# Side-chain replacements in a minibinder against a putative Mip protein

The target is a putative Mip protein from Actinomycetes, possibly a single domain of it.

Target sequence: MSAVAERISIAMEMVQGCERCLQSHIDAARGLRIGEDEIELARHGTSSGPRYAAMIAYGLQVYREPTIISDEQIEALRSHGFSDREIADVDGLVAPNVLTGGFNLVAGLQSDPGHVA

Starting binder sequence: MSRREEVLLLFVIKEMMFEDANRLEEAFSNIVMKKLAKLNPSPELPKIKRDVKRKLERKVAKYRRETRAELRRELRKAEAAEAAQ

Predicted complex (target, then binder):
């Protein structure tokens, strides 16, 4: 979950527009040894593998329009082998990223990249 | 508005945003957990919900502490700038 979690977070921050948040998640992804090609794909909301691409797309849906998540989308995640716990963990990822990015944008604060994520 | 006054206002805004953290978590959790329960009811779902809530609460508490520390540093910097003549 940590590798796909950072990829989801990178995708989210591209949409949210918090540059310090984005850099923090890119740094974390590099610490997990995620390759630069995969980081660039995550910036565009995808991955080279269909399993991770589906979960990243799900995380973006939860962020943008959580009320229109379809039954078919959940079943597709299950068909990719994601457990109910893994699907639910996206809530625990998206919610705090909305809060932290929103405050950082309002406040215009400088912070060390490792303190935001 | 001076920088010091801005930072003091940001302390207030921060606390207002964190008072809403439980509502944000509940909204996301309710949407996803309702879908999971509809498509495949499971006795594990209540535990999963509690575990996700606990993870969220820890992340929010961590960010709340870090943001408070950052705002304290900004306040000290602003006060030092006003004191320096």
């Amino acid at each position: 979950m940590s590798a796909v979690a950072e990829r989801i977070s990178i995708a989210m921050e591209m949409v949210q527009g918090c540059e310090r948040c984005l850099q923090s998640h890119i740094d974390a992804a590099r610490g997990l040894r995620i390759g630069e090609d995969e980081i660039e794909l995550a910036r565009h909301g995808t991955s080279s593998g269909p399993r991770y691409a589906a979960m990243i797309a799900y995380g973006l849906q939860v962020y943008r329009e959580p009320t229109i998540i379809s039954d078919e989308q959940i079943e597709a995640l299950r068909s990719h082998g994601f457990s109910d716990r893994e699907i639910a963990d996206v809530d625990g990822l998206v919610a705090p990223n909305v809060l932290t990015g929103g405050f950082n944008l309002v406040a215009g604060l400088q912070s060390d990249p490792g303190h935001v994520a | 508005m001076s920088r010091r006054e801005e930072v003091l206002l940001l302390f207030v805004i921060k606390e207002m945003m964190f008072e809403d953290a439980n509502r944000l978590e509940e909204a996301f959790s309710n949407i996803v957990m309702k879908k999971l329960a509809k498509l495949n009811p499971s006795p594990e779902l209540p535990k999963i919900k509690r575990d996700v809530k606990r993870k969220l609460e820890r992340k929010v508490a961590k960010y709340r502490r870090e943001t408070r520390a950052e705002l304290r540093r900004e306040l000290r910097k602003a006060e030092a700038a006003e004191a320096a003549q």

All structures and outcomes here are computed predictions, and none has been tested experimentally.

## Round 1: F28L

The replacement F28L, in the binder's first helix, scores above the starting design. Phe28 lies against target Val62, Pro66, Asp91 and Ala95. Leucine keeps most of these partners but trades Ala95 for Val94, and binder Met17 gains target Gly102. This largely nonpolar patch may accommodate a branched aliphatic group more easily than a rigid ring. The variant becomes the parent, the design on which further replacements are made and judged.

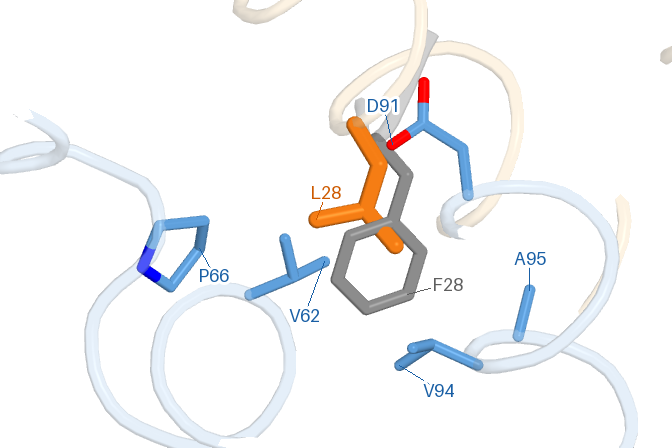
F28L, with the old side chain in gray, the new one in orange, and target Val62, Pro66, Asp91, Val94 and Ala95 in blue. Only one of the repeated predictions is pictured each time, with dashes for its possible hydrogen bonds; some don't hold up in repeat predictions, and the text doesn't count them.

## Round 2: L36H and Y63I

Combining L36H in the first helix with Y63I in the second ranks far worse than the parent. In the parent, Leu36 touches target Asp84 and Ile87 and makes a backbone hydrogen bond to Arg78, while Tyr63 rests on target Leu99 and Thr100. The variant cannot be placed reliably on the target, so its contacts are unknown. A more polar residue at 36, the missing ring at 63, or both could be responsible. Neither replacement is kept.

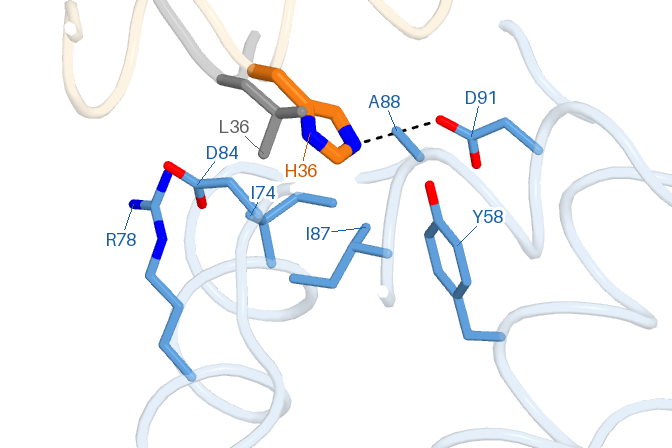
L36H near target Arg78, Asp84 and Ile87.

## Round 3: Y63F

With Y63F, predicted binding is essentially unchanged. Phenylalanine preserves the tyrosine's contacts with target Leu99 and Thr100 and adds Phe103. The two side chains differ only by a hydroxyl, which therefore seems dispensable here. The parent retains Tyr63.

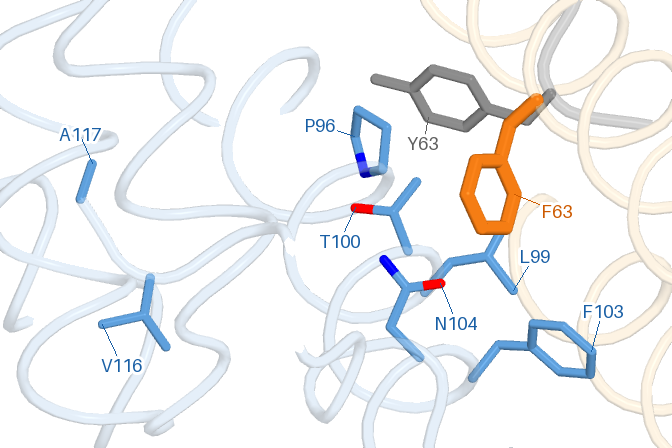
Y63F beside target Leu99, Thr100, Phe103 and Asn104.

## Round 4: K14L

K14L, in the first helix, is computed to be favorable. Both side chains meet target Phe103, but leucine offers the aromatic ring a nonpolar surface without a charged group that needs water, a plausible reason for the gain.

Other contacts shift too. Binder Leu24, Leu28 and Tyr63 pick up target Leu99, Ala95 and Asn104, respectively, while binder Met17, Ala21 and Glu25 lose target Gly102, Leu99 and Ala95. Leu14 is carried forward.

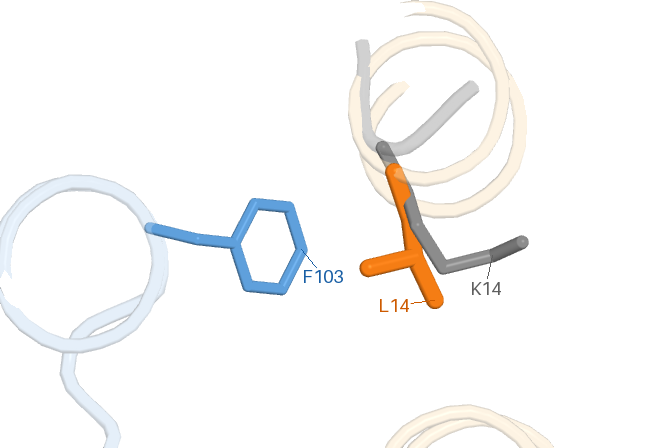
K14L next to target Phe103.

## Round 5: Y63F

On the parent carrying Leu14, Y63F makes no appreciable difference to the ranking. Tyr63 now forms hydrogen bonds with target Asn104 and the backbone of Thr100. Phenylalanine gives these up but still lies against target Thr100, Phe103 and Asn104. A modelled hydrogen bond can bring little net benefit, since its partners could otherwise bond to water. Tyr63 stays.

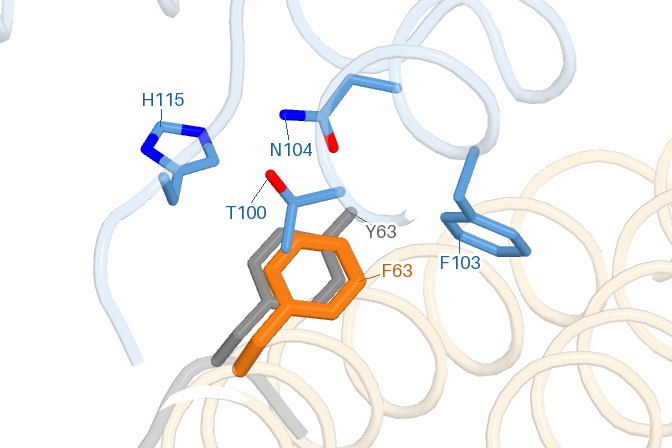
Y63F with target Thr100, Phe103 and Asn104.

## Round 6: I13L

I13L scores level with the parent and is not adopted. Either isomer at this first-helix position touches target Phe103, suggesting that the contact is insensitive to where the side chain branches.

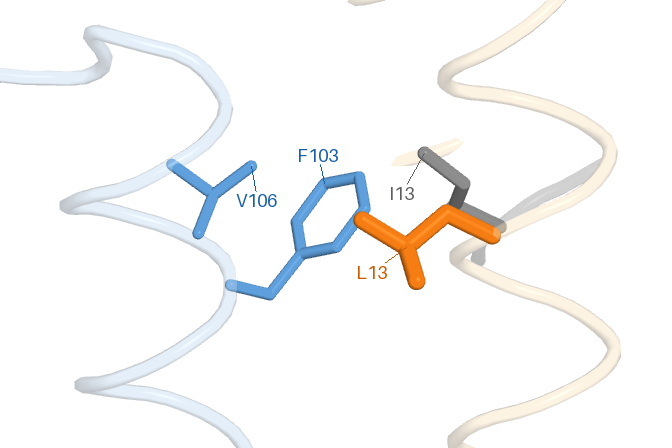
I13L alongside target Phe103 and Val106.

## Round 7: L14S and L71V

Together, L14S and L71V underperform in silico. Binder Leu14 covers target Phe103, whereas serine meets Gly102. On the second helix, Leu71 only grazes target Phe103, and valine contacts Val106 instead. Binder Glu70 gains target Gln110, but binder Ile13 leaves Phe103, and Tyr63 loses its hydrogen bond to the target's Thr100 backbone and its packing against Asn104.

Thinner nonpolar cover around Phe103 is a likely cause, although the effects of the two replacements cannot be separated. Both are dropped.

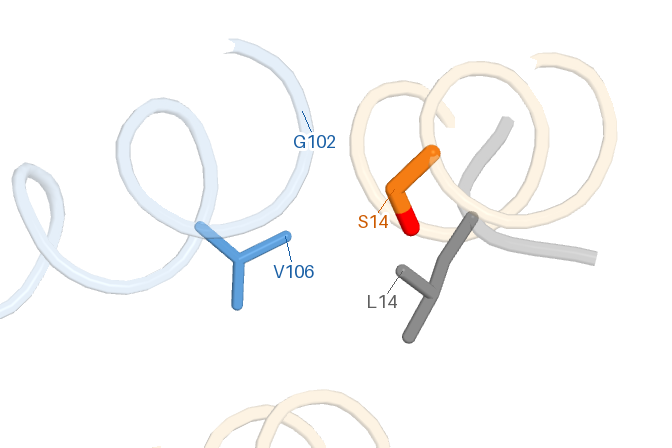
L14S near target Gly102 and Val106, with the old binder overlaid on the new pose.

## Round 8: L10R

Predicted binding is reduced by L10R, early in the first helix. Leu10 sits against target Phe103 and Ala107. Arginine keeps Ala107 and bonds to its backbone but leaves Phe103, and binder Leu36 loses its backbone hydrogen bond to target Arg78. Placing a charge on this nonpolar surface probably costs more than the new bond returns. The parent keeps Leu10.

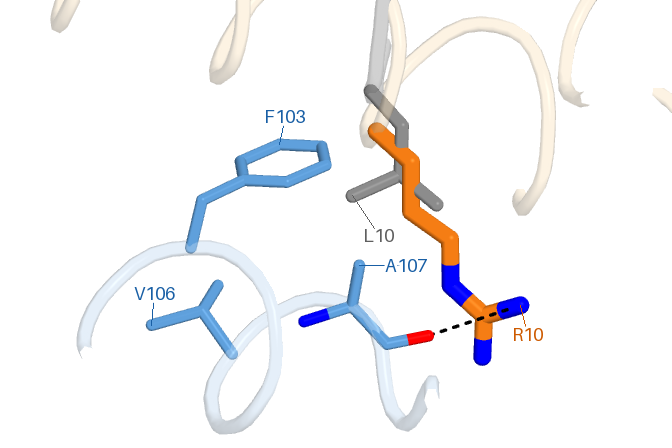
L10R facing target Phe103, Val106 and Ala107.

## Round 9: L14M

L14M ranks about even with the parent. Methionine takes over leucine's contact with target Phe103, consistent with a position that prefers a sizeable nonpolar side chain without demanding one shape. Leu14 remains.

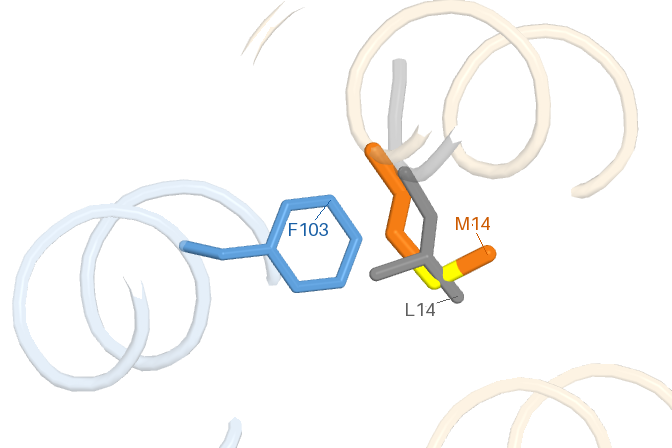
L14M beside target Phe103.

## Round 10: Y63N

The Y63N variant scores below the parent and is set aside. Asparagine forms a hydrogen bond with target Thr100, but loses the tyrosine's packing across Thr100, Phe103 and Asn104, along with the bond to Asn104. Elsewhere, binder Leu28 gains target Val94. Since phenylalanine is tolerated at 63, the missing ring surface is the likelier cause of the decline.

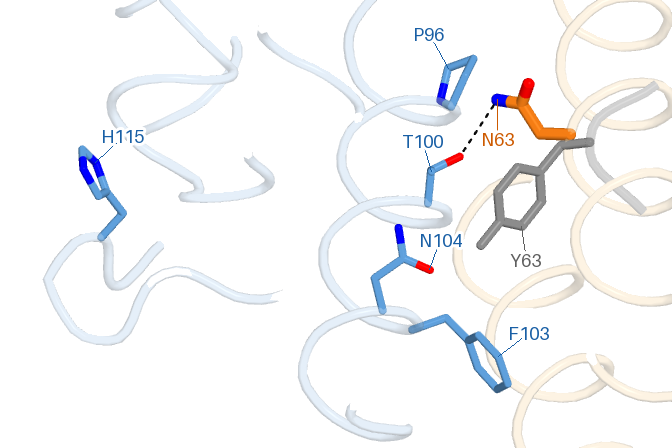
Y63N among target Pro96, Thr100, Phe103 and Asn104.

## Round 11: L39K

L39K, late in the first helix, is computed to be neutral. Leu39 leans on target Asp71, Ile74 and Glu75, while lysine merely brushes Glu75 and Arg78. Binder Lys38 gains packing with target Asp71, and target Asp84 gains a hydrogen bond from binder Asn40 while losing binder Leu45. These shifts may offset one another in such a charged region. The parent stands.

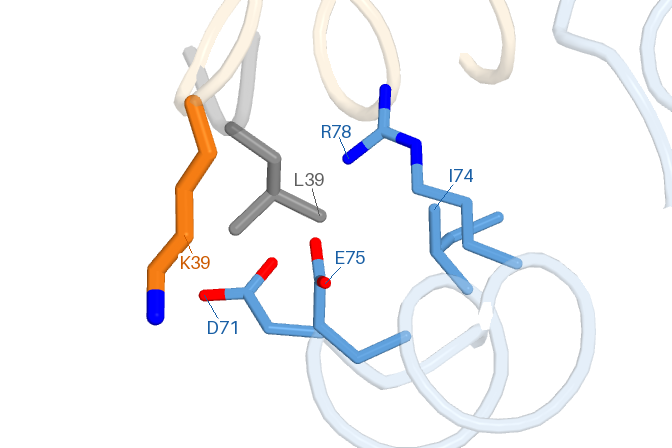
L39K with target Asp71, Ile74, Glu75 and Arg78.

## Round 12: M17Y

After M17Y, predicted binding stays about the same. From the first helix, Met17 reaches target Leu99 and Phe103, and tyrosine adds Gly102 to these. There appears to be room for a ring, but the added contact brings no clear advantage, so Met17 is retained.

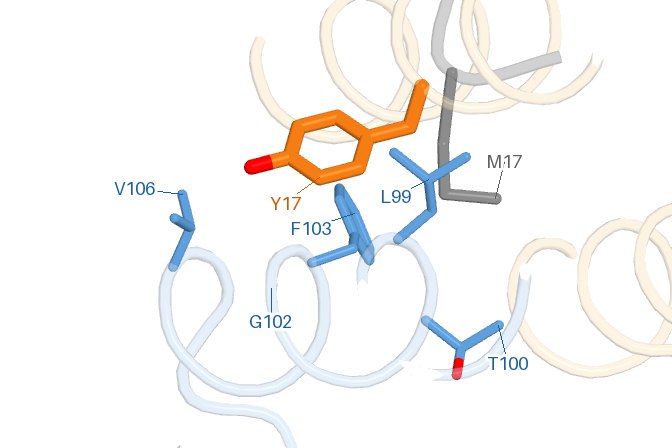
M17Y near target Leu99, Gly102 and Phe103.

## Round 13: Y63H

Y63H is computed to be unfavorable. Histidine still touches target Thr100, but loses Phe103, Asn104 and the tyrosine's hydrogen bonding. Aromatic character alone seems insufficient, as this smaller, more polar ring does not substitute the way phenylalanine does. The replacement is discarded.

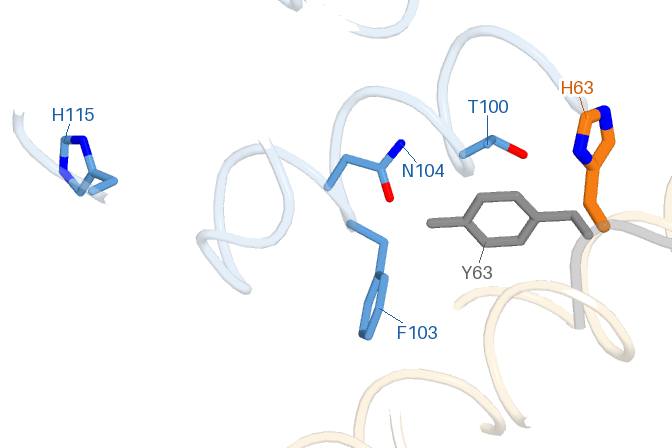
Y63H next to target Thr100, Phe103 and Asn104.

## Round 14: V32T

V32T, in the first helix, outperforms the parent in silico. Valine presents only hydrocarbon to target Asp91. Threonine is nearly the same size but swaps a methyl for a hydroxyl, and it forms a hydrogen bond with that aspartate. Giving a polar partner to a carboxylate at the interface plausibly explains the gain.

Meanwhile, binder Met17 regains target Gly102, binder Glu25 regains target Ala95, and binder Leu28 shifts from Ala95 to Val94. Binder Leu24 and Lys35 lose target Leu99 and Ser70, respectively. Thr32 joins the parent.

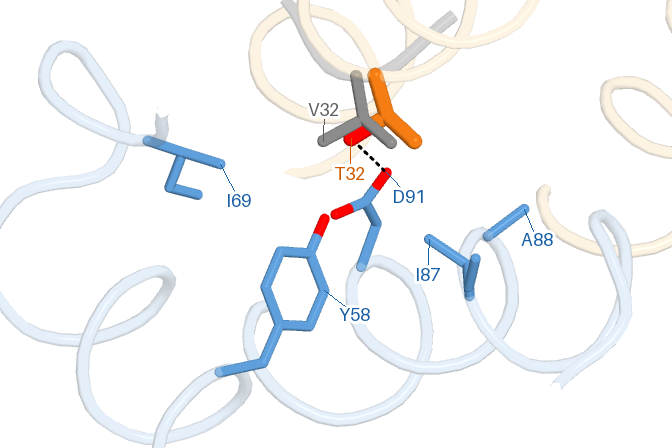
V32T with target Tyr58, Ile87, Ala88 and Asp91.

## Round 15: L10M

L10M leaves the ranking much as it is, and Leu10 stays. Methionine holds target Ala107 but not Phe103, and binder Tyr63 loses its bond to the target's Thr100 backbone. Because methionine and arginine both give up Phe103, the earlier arginine penalty more likely reflects its charge than that lost contact.

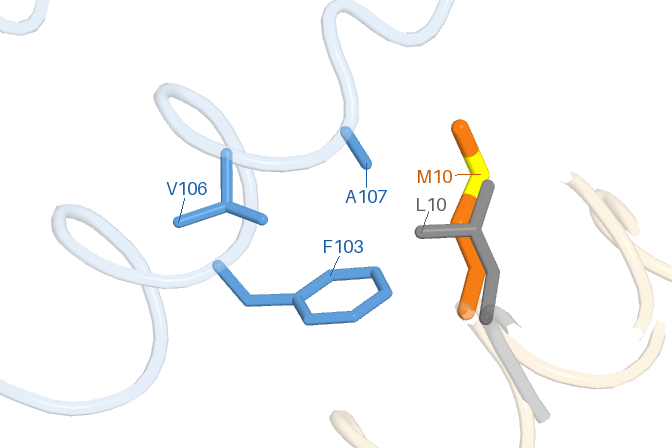
L10M alongside target Phe103, Val106 and Ala107.

## Round 16: Y63F

With Thr32 in place, Y63F again scores on a par with the parent. The ring still spans target Leu99, Thr100 and Phe103, although the hydrogen bonds to Thr100 and Asn104 disappear and binder Leu71 loses Phe103. The same outcome on different parents strengthens the inference that the ring matters more than its hydroxyl. Tyr63 is kept.

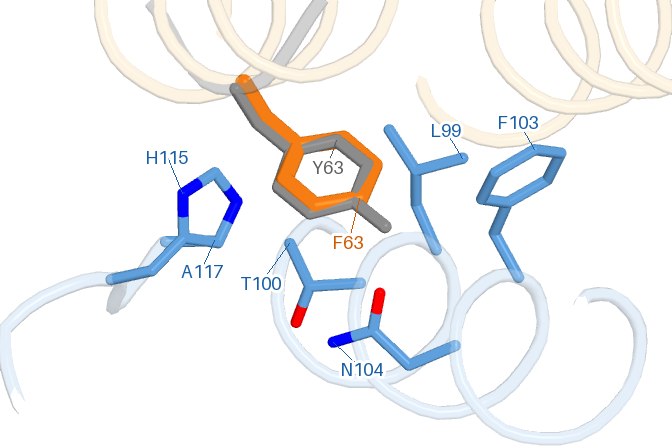
Y63F near target Leu99, Thr100, Phe103 and Asn104.

## Round 17: S29T

S29T, in the first helix, ranks worse than the parent and is not kept. Serine and threonine both make only marginal contact with target Asp91, so the local contacts do not explain the result. Binder Thr32 gains packing with Asp91, while binder Met17, Glu25 and Leu28 lose target Gly102, Ala95 and Val94, respectively. The extra methyl may alter how the helix sits.

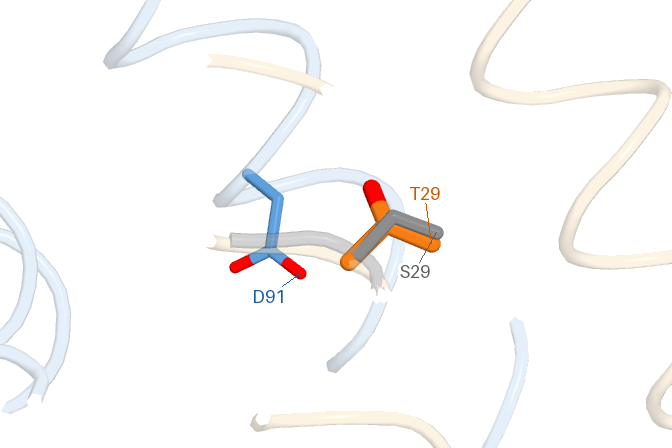
S29T beside target Asp91.

## Round 18: Y63T

With Y63T, predicted binding is reduced. Tyrosine engages target Leu99, Thr100, Phe103 and Asn104, whereas threonine makes no consistent contact, probably because it is too short. Binder Leu56 moves from target Ala95 to Gly92, and binder Glu25 also loses Ala95. A close approach of like charges between binder Lys55 and target Arg85 disappears, without rescuing the variant. The parent is unchanged.

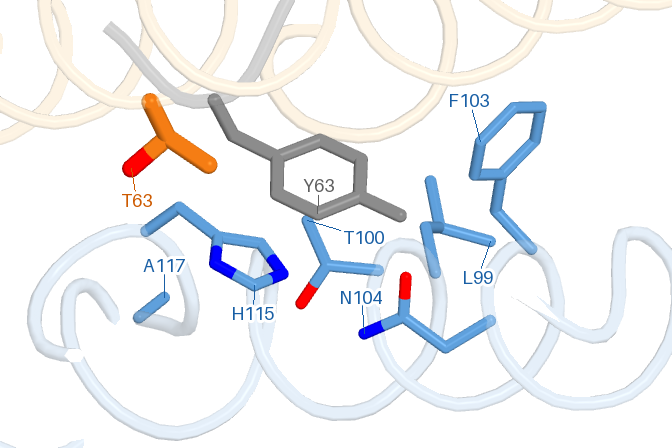
Y63T with target Leu99, Thr100, Phe103 and Asn104.

## Round 19: F18I and E25Y

The first-helix pair F18I and E25Y scores far above the parent, and both are adopted. Phe18 hardly reaches target Leu99, while isoleucine settles against it. Glu25 touches target Ala95, while tyrosine lies over Asp91 and Gly92. Binder Lys38 gains packing with target Asp71. Binder Leu56 and Val60 lose target Ala95 and Pro96, respectively, and Tyr63 loses its bond to the target's Thr100 backbone.

Isoleucine may fit Leu99 more closely. Tyrosine may help by removing a negative charge near Asp91 and covering the backbone that glycine leaves exposed. Neither replacement is tested alone, so the credit belongs to the pair.

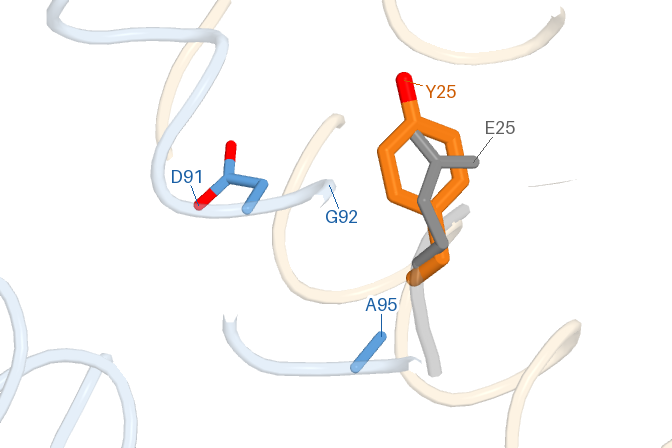
E25Y facing target Asp91, Gly92 and Ala95.

## The final design: K14L, F18I, E25Y, F28L and V32T

The best design overall carries these five replacements. It ranks far better than the start, and its interface is predicted with confidence.

Final binder sequence: MSRREEVLLLFVILEMMIEDANRLYEALSNITMKKLAKLNPSPELPKIKRDVKRKLERKVAKYRRETRAELRRELRKAEAAEAAQ

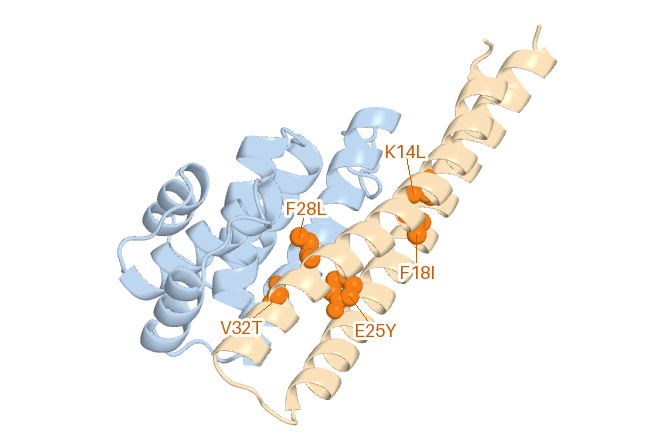
The final complex, with the target in pale blue, the binder in pale orange and the side chains that differ from the start as orange spheres.

## What this target wants from a binder

The predictions favor nonpolar cover around target Phe103 and Leu99. On the binder, leucine or methionine serves at 10 and 14, isoleucine or leucine at 13, and methionine or tyrosine at 17. Position 63 does best with the broad ring of tyrosine or phenylalanine.

Around target Asp91, they favor threonine at binder position 32 as a hydrogen-bond partner, and leucine at 28, which also reaches target Val62, Pro66 and Val94. Binder Ile18 and Tyr25 are strongly favored as a pair. Modelled salt bridges link binder Lys35 and Lys38 to target Asp71, and binder Asp51, Lys55 and Glu70 to target Arg85, Asp89 and Arg20, respectively, though no round tests their value.

The predictions argue against arginine at binder position 10, lysine at 14, threonine at 29, and asparagine, histidine or threonine at 63. They also disfavor L14S with L71V and, much more strongly, L36H with Y63I.